Student: The target is a bacterial phage tail sheath family protein. What is its site like?

Target: MRSGIDPSPSKSFMPMPPVEFVDTEQFLTFLKRAIDEDTQWVVFEPNNEVLWERVKDKIHSFLRAQWRASHLKGLTEDEAFTIVCDRSSMTQDDILNGRLICEIGVAPVRPAEFVIFRLLQNTADAQV

Starting minibinder: NIIDPFNFGADDNFSPEFYESLIRKIKKRIKKLGGDKEEKREKKTLKRELKILKKMLKKRKEREKKER

Backbone model:
Amino acid sequence: MRSGIDPSPSKSFMPMPPVEFVDTEQFLTFLKRAIDEDTQWVVFEPNNEVLWERVKDKIHSFLRAQWRASHLKGLTEDEAFTIVCDRSSMTQDDILNGRLICEIGVAPVRPAEFVIFRLLQNTADAQV
Amino acid sequence: NIIDPFNFGADDNFSPEFYESLIRKIKKRIKKLGGDKEEKREKKTLKRELKILKKMLKKRKEREKKER
Repeated sequence: MRSGIDPSPSKSFMPMPPVEFVDTEQFLTFLKRAIDEDTQWVVFEPNNEVLWERVKDKIHSFLRAQWRASHLKGLTEDEAFTIVCDRSSMTQDDILNGRLICEIGVAPVRPAEFVIFRLLQNTADAQV
Repeated sequence: NIIDPFNFGADDNFSPEFYESLIRKIKKRIKKLGGDKEEKREKKTLKRELKILKKMLKKRKEREKKER
């Protein structure tokens, strides 16, 4: 860590408020925005395996809450979503240039299909 | 930032691990579906997605072989 800047990421975590959704498009927009906003703290962190696990845990907890709220389909949470954030999703160039990439798939209740997208966040390494 | 593909199956930029995970989940879901009208419709949709994912996985693995 560089001297002079060391904010604690644990203090940036806040529960998402409940939201009523009109349709699946609104839900997916909310989901993507929440994931993007709730992972902004990575900008203060080195881009490494410890960070990747923390990001996965954050997103996993959020998606589990959505599954428990019946916004995602599946008898188990494993059926409802998938998250990949490791050297499968990132090249060495991504890692060195401070690009953290997560691949995310979710199964909304309707329509009956998976929706996939990527999260890209800049880490402290992008500030070199 | 969120990066959406323009169309499901329009590119093969996701990792093989990601495609394989989705394929496993979809196969499991298809197995659990019965034969009523709604379940038959869901099964048809999931089978279409499965075909697309298998195609994307194959293209991705072929690209990685060329890059080695």

Tutor: The site is a set of strands with exposed hydrophobic side chains, bordered by charged loops and helices. The binder meets it with a short strand, a loop and two helices. Every structure and binding effect here is computed rather than measured. Each variant is compared with the parent, the best design so far.

Student: Binder Asn1 makes backbone hydrogen bonds to target Asp36 and Leu120, and binder Leu22 rests on target Thr82 and Phe114. Would N1D+L22R make the binder better?

Tutor: Probably not; it looks far worse, with no reliable pose. Burying arginine may be costly, but either substitution could be responsible.

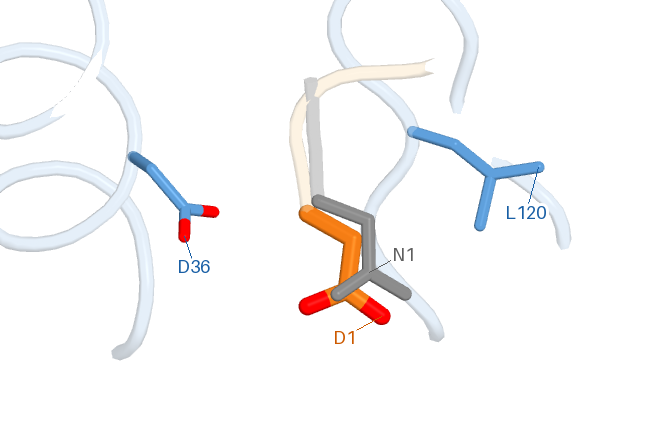
N1D near target Asp36 and Leu120, with the old side chain gray, the new orange and the target blue. The close-ups each come from a single predicted structure, whose polar contacts are dashed; some don't hold up in repeat predictions, and the text doesn't count them.

Student: Binder Asn13 grazes target Glu103 and Arg118, and Ser21 hydrogen-bonds to target Thr82. Does N13H+S21T lose or gain predicted affinity?

Tutor: It loses predicted affinity. His13 makes a backbone hydrogen bond to target Arg118, but Thr21 only leans on Thr82, so the lost bond may matter.

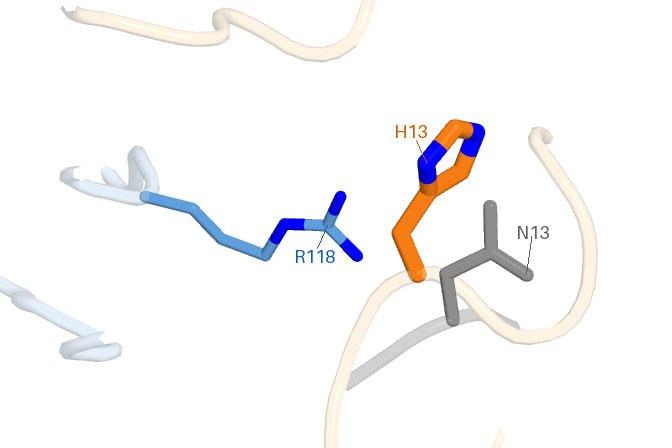
N13H beside target Arg118.

Student: Binder Phe8 touches target Ile116, while Phe18 nestles among target Thr82, Val84, Glu103, Ile104, Gly105 and Ile116. Does F8S+F18M show enhanced predicted affinity?

Tutor: No, comparable. Ser8 hardly reaches the target, while Met18 keeps every contact except Gly105, suggesting that a flexible hydrophobic chain can replace the ring.

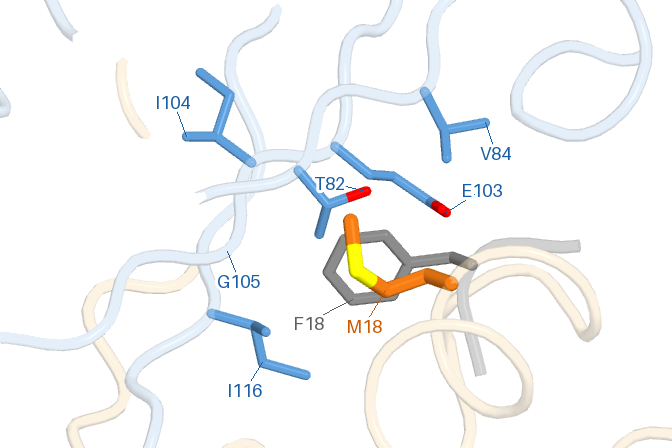
F18M among target Thr82, Val84, Ile104 and Ile116.

Student: Binder Asp11 brushes target Arg118; Glu49 lies against target Glu113 and hydrogen-bonds to the Phe114 backbone. Would D11A+E49F improve things?

Tutor: Probably not; it looks much worse. The pose changes, with Ala11 making no lasting contact and Phe49 occupying Phe18's former patch. The new ring may compete for it.

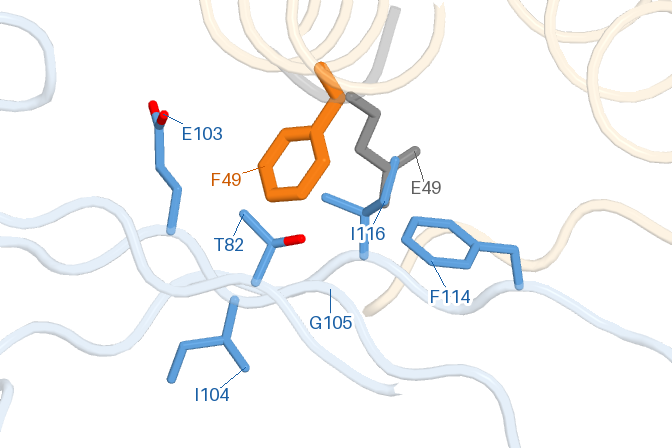
E49F near target Thr82, Phe114 and Ile116, with the old binder laid onto the new pose.

Student: Binder Glu17 touches target Val84 and hydrogen-bonds to Ser88, near Asp86. Does E17Y+F18K, which also replaces the central ring, lose or gain?

Tutor: It loses heavily in the predictions, and no convincing pose emerges. Lysine's charge probably suits that largely nonpolar patch poorly.

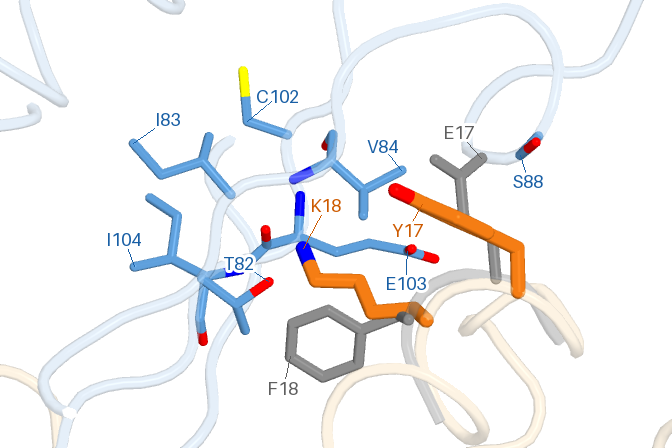
E17Y+F18K laid onto the parent's pose, near target Val84, Ser88 and Glu103.

Student: Binder Ile2 sits against target Lys32, Asp36, Phe117 and Leu119. Does changing it along with Phe18, in I2D+F18Y, enhance predicted affinity?

Tutor: No, it is greatly diminished, and the placement is uncertain. Both substitutions add polarity at hydrophobic contacts, so either could hurt.

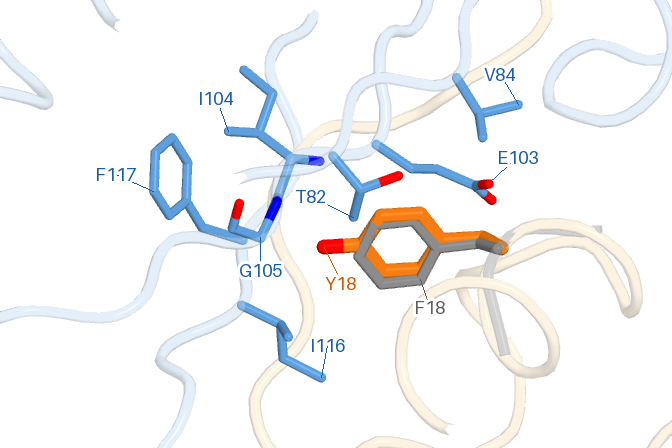
F18Y laid onto the parent's pose, near target Val84, Ile104 and Ile116.

Student: Binder Ser15 touches target Ser88 and hydrogen-bonds to Glu103. Would S15D+F18T make a better binder?

Tutor: Probably not; it looks far worse and lacks a dependable pose. Aspartate may repel target Glu103, and threonine may underfill Phe18's space.

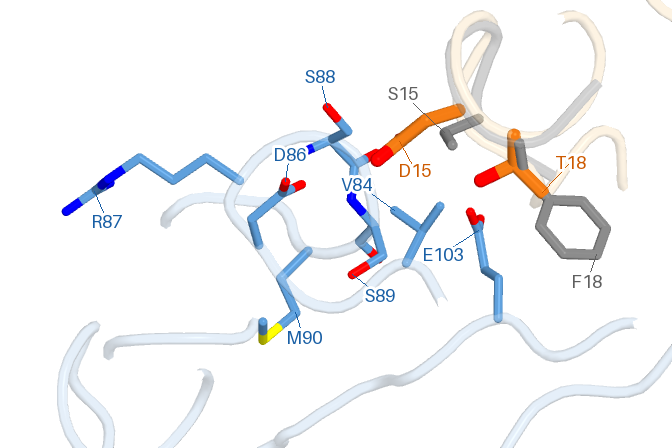
S15D+F18T laid onto the parent's pose, near target Val84, Ser88 and Glu103.

Student: F18H+E49I replaces the binder's central ring and its glutamate beside target Glu113. Is that a loss or a gain?

Tutor: A large predicted loss, again without a trustworthy pose. Histidine may be too polar here, though Ile49 could contribute.

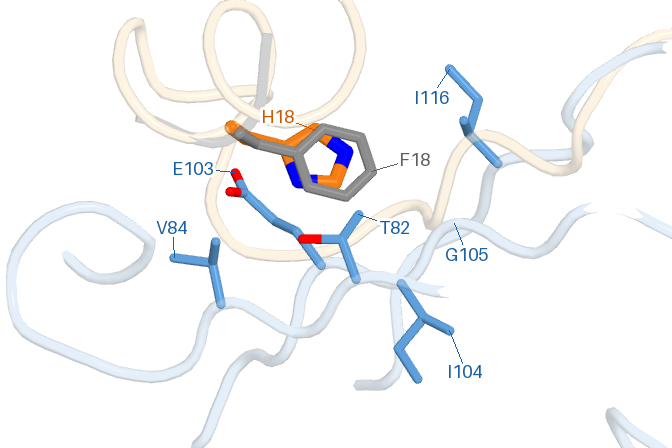
F18H laid onto the parent's pose, near target Thr82, Val84 and Ile116.

Student: Binder Phe6 has no lasting target contact, and Leu46 just reaches target Ala112. Does F6R+L46F show enhanced predicted affinity?

Tutor: Yes, enhanced, and this becomes the parent. Phe46 spreads across target Ala112, Glu113 and Phe114, while Arg6 stays unengaged. Fuller packing is a plausible reason, though neither substitution is tested alone.

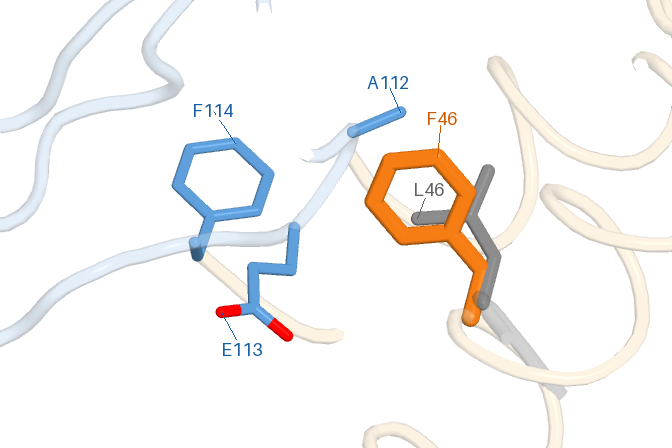
L46F against target Ala112, Glu113 and Phe114.

Student: Binder Glu42 forms a salt bridge with target Lys73 and touches Ala112. Would F18M+E42D improve on the new parent?

Tutor: Probably not; it looks worse. Asp42 keeps Ala112 but loses the bridge, and Met18 misses target Gly105 and Ile116. Methionine's earlier tolerance suggests the shorter acid is a problem.

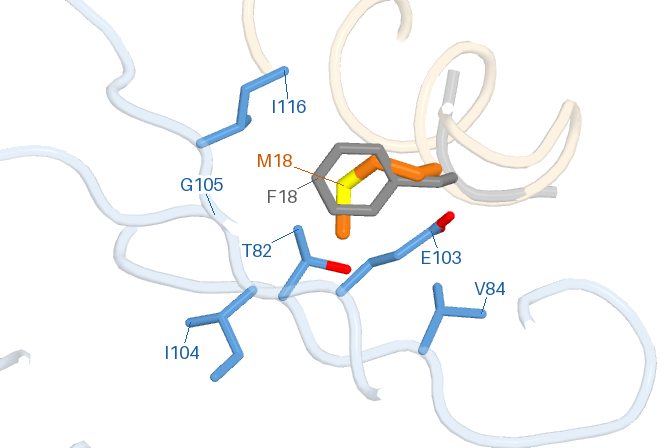
F18M among target Val84, Gly105 and Ile116.

Student: In this parent, binder Asp11 bridges to target Arg118, as Glu42 does to Lys73. Does D11S+E42K lose or gain affinity?

Tutor: It is predicted to lose a great deal. Both bridges disappear, although Lys42 still touches target Ala112. Repulsion from Lys73 may add to the cost.

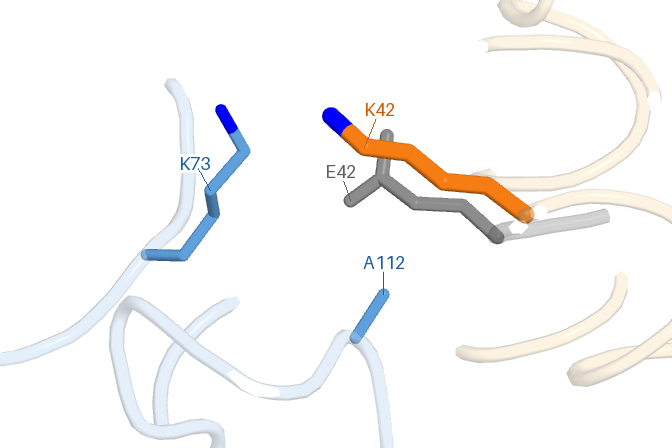
E42K near target Lys73 and Ala112.

Student: Binder Asn1 and Ile2 hold the strand against target Asp36, Leu120 and their neighbors. Does N1D+I2F enhance predicted affinity?

Tutor: No, it is sharply diminished. Phe2 keeps the old contacts and adds target Ile35, but Asp1 loses the bond to Asp36. Repulsion between these acids would fit both N1D variants.

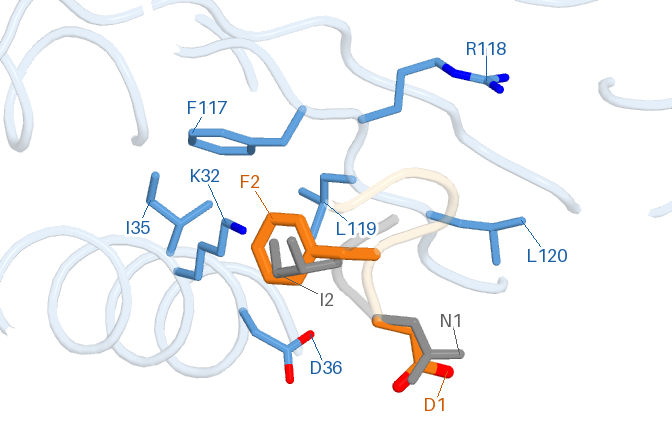
N1D+I2F near target Ile35, Asp36, Phe117 and Leu120.

Student: Binder Asp4 pairs with target Lys32, and Glu17 bonds to target Ser88. Would D4A+E17Y help?

Tutor: Probably not; it looks unchanged. Ala4 only skims the target, and Tyr17 keeps just Val84. Those polar links may be dispensable, or offset by less repulsion from target Asp86.

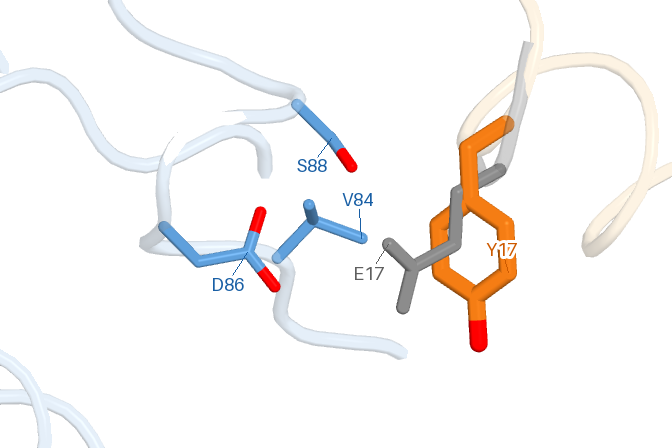
E17Y near target Val84, Asp86 and Ser88.

Student: Binder Lys25 bridges to target Asp78 and touches Thr82 and Phe114, while Glu49 still faces target Glu113. Does K25I+E49Q lose or gain?

Tutor: It gains predicted affinity and becomes the parent. Ile25 fits against target Glu79, Thr82 and Phe114. Gln49 keeps the backbone bond and contacts target Glu113 and Phe114, and binder Arg29 adds bonds to the target backbone at Lys73 and Glu79. Nonpolar packing and reduced repulsion may both help.

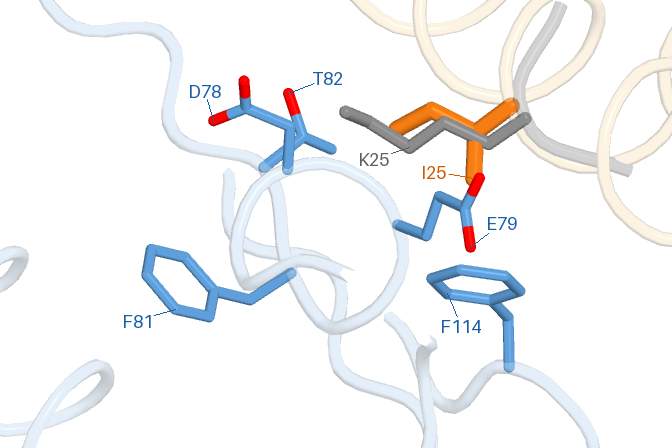
K25I near target Asp78, Glu79, Thr82 and Phe114.

Student: Binder Lys28 touches target Glu79; binder Lys32 bridges to it and touches target Leu75. Does K28Y+K32R show enhanced predicted affinity?

Tutor: No, comparable. Tyr28 still meets Glu79, and Arg32 keeps Leu75 without the bridge, which seems to matter little.

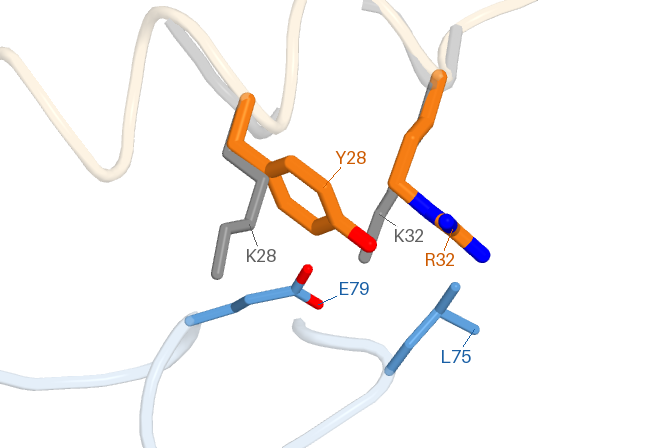
K28Y+K32R near target Leu75 and Glu79.

Student: Binder Glu17 remains near the like charge of target Asp86, with Phe18 in its central patch. Would E17R+F18Y make the binder better?

Tutor: Probably not; it looks far worse. Arg17 bridges to Asp86, and Tyr18 bonds to the target backbone at Ile104 and Gly105, so the new contacts don't explain it. Burying a hydroxyl may cost more than those bonds repay.

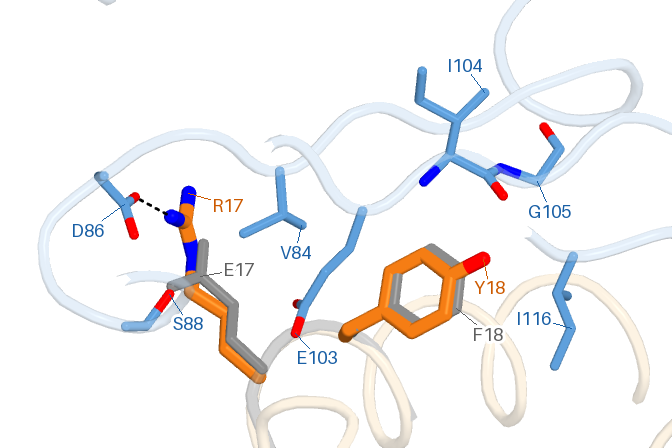
E17R+F18Y near target Asp86, Ile104 and Gly105.

Student: Binder Phe14 lies on target Glu103, Ile116, Phe117 and Arg118, and Ser21 bonds to target Thr82. Does F14Y+S21F lose or gain?

Tutor: It loses predicted affinity. Tyr14 keeps those contacts, while Phe21 touches Thr82 without the hydrogen bond. That loss echoes S21T and may be the reason, though some packing elsewhere also goes.

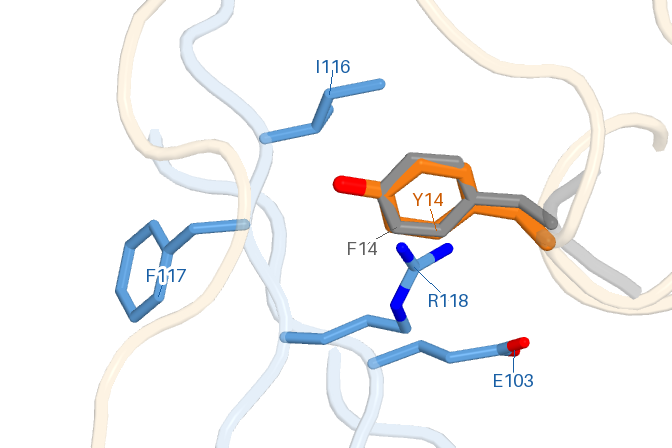
F14Y against target Glu103, Ile116, Phe117 and Arg118.

Student: Which design is best overall?

Tutor: The one carrying F6R+K25I+L46F+E49Q, predicted to be far better than the start, with a confidently modelled interface.

Final sequence: NIIDPRNFGADDNFSPEFYESLIRIIKKRIKKLGGDKEEKREKKTFKRQLKILKKMLKKRKEREKKER

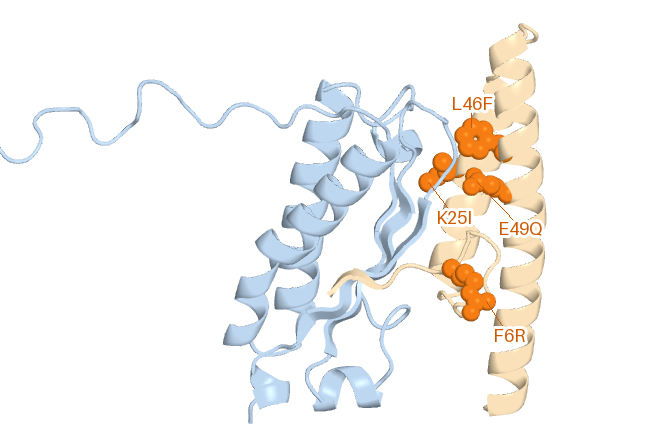
The final complex, with the target pale blue, the binder pale orange and the substituted side chains as orange spheres.

Student: What does this target want from a binder?

Tutor: The predictions favor a hydrophobic center, with binder Phe18 on the target strands, flanked by Phe14 and Leu22. Methionine can pass at 18, but every variant with a polar or charged residue there fares far worse. The binder's first strand pairs with target Arg118 and Leu120, with nonpolar Ile2 alongside. Around target Phe114, the favored binder residues are hydrophobic Ile25, aromatic Phe46 and neutral, hydrogen-bonding Gln49.

At the edges, the predictions favor keeping binder Ser21 bonded to target Thr82, and binder Glu42 long enough to reach target Lys73. They argue against acids at binder positions 1, 2 and 15, positive charge at 22 or 42, and hydrophobic residues at 49. Because the substitutions come in pairs, each single-position preference remains an inference.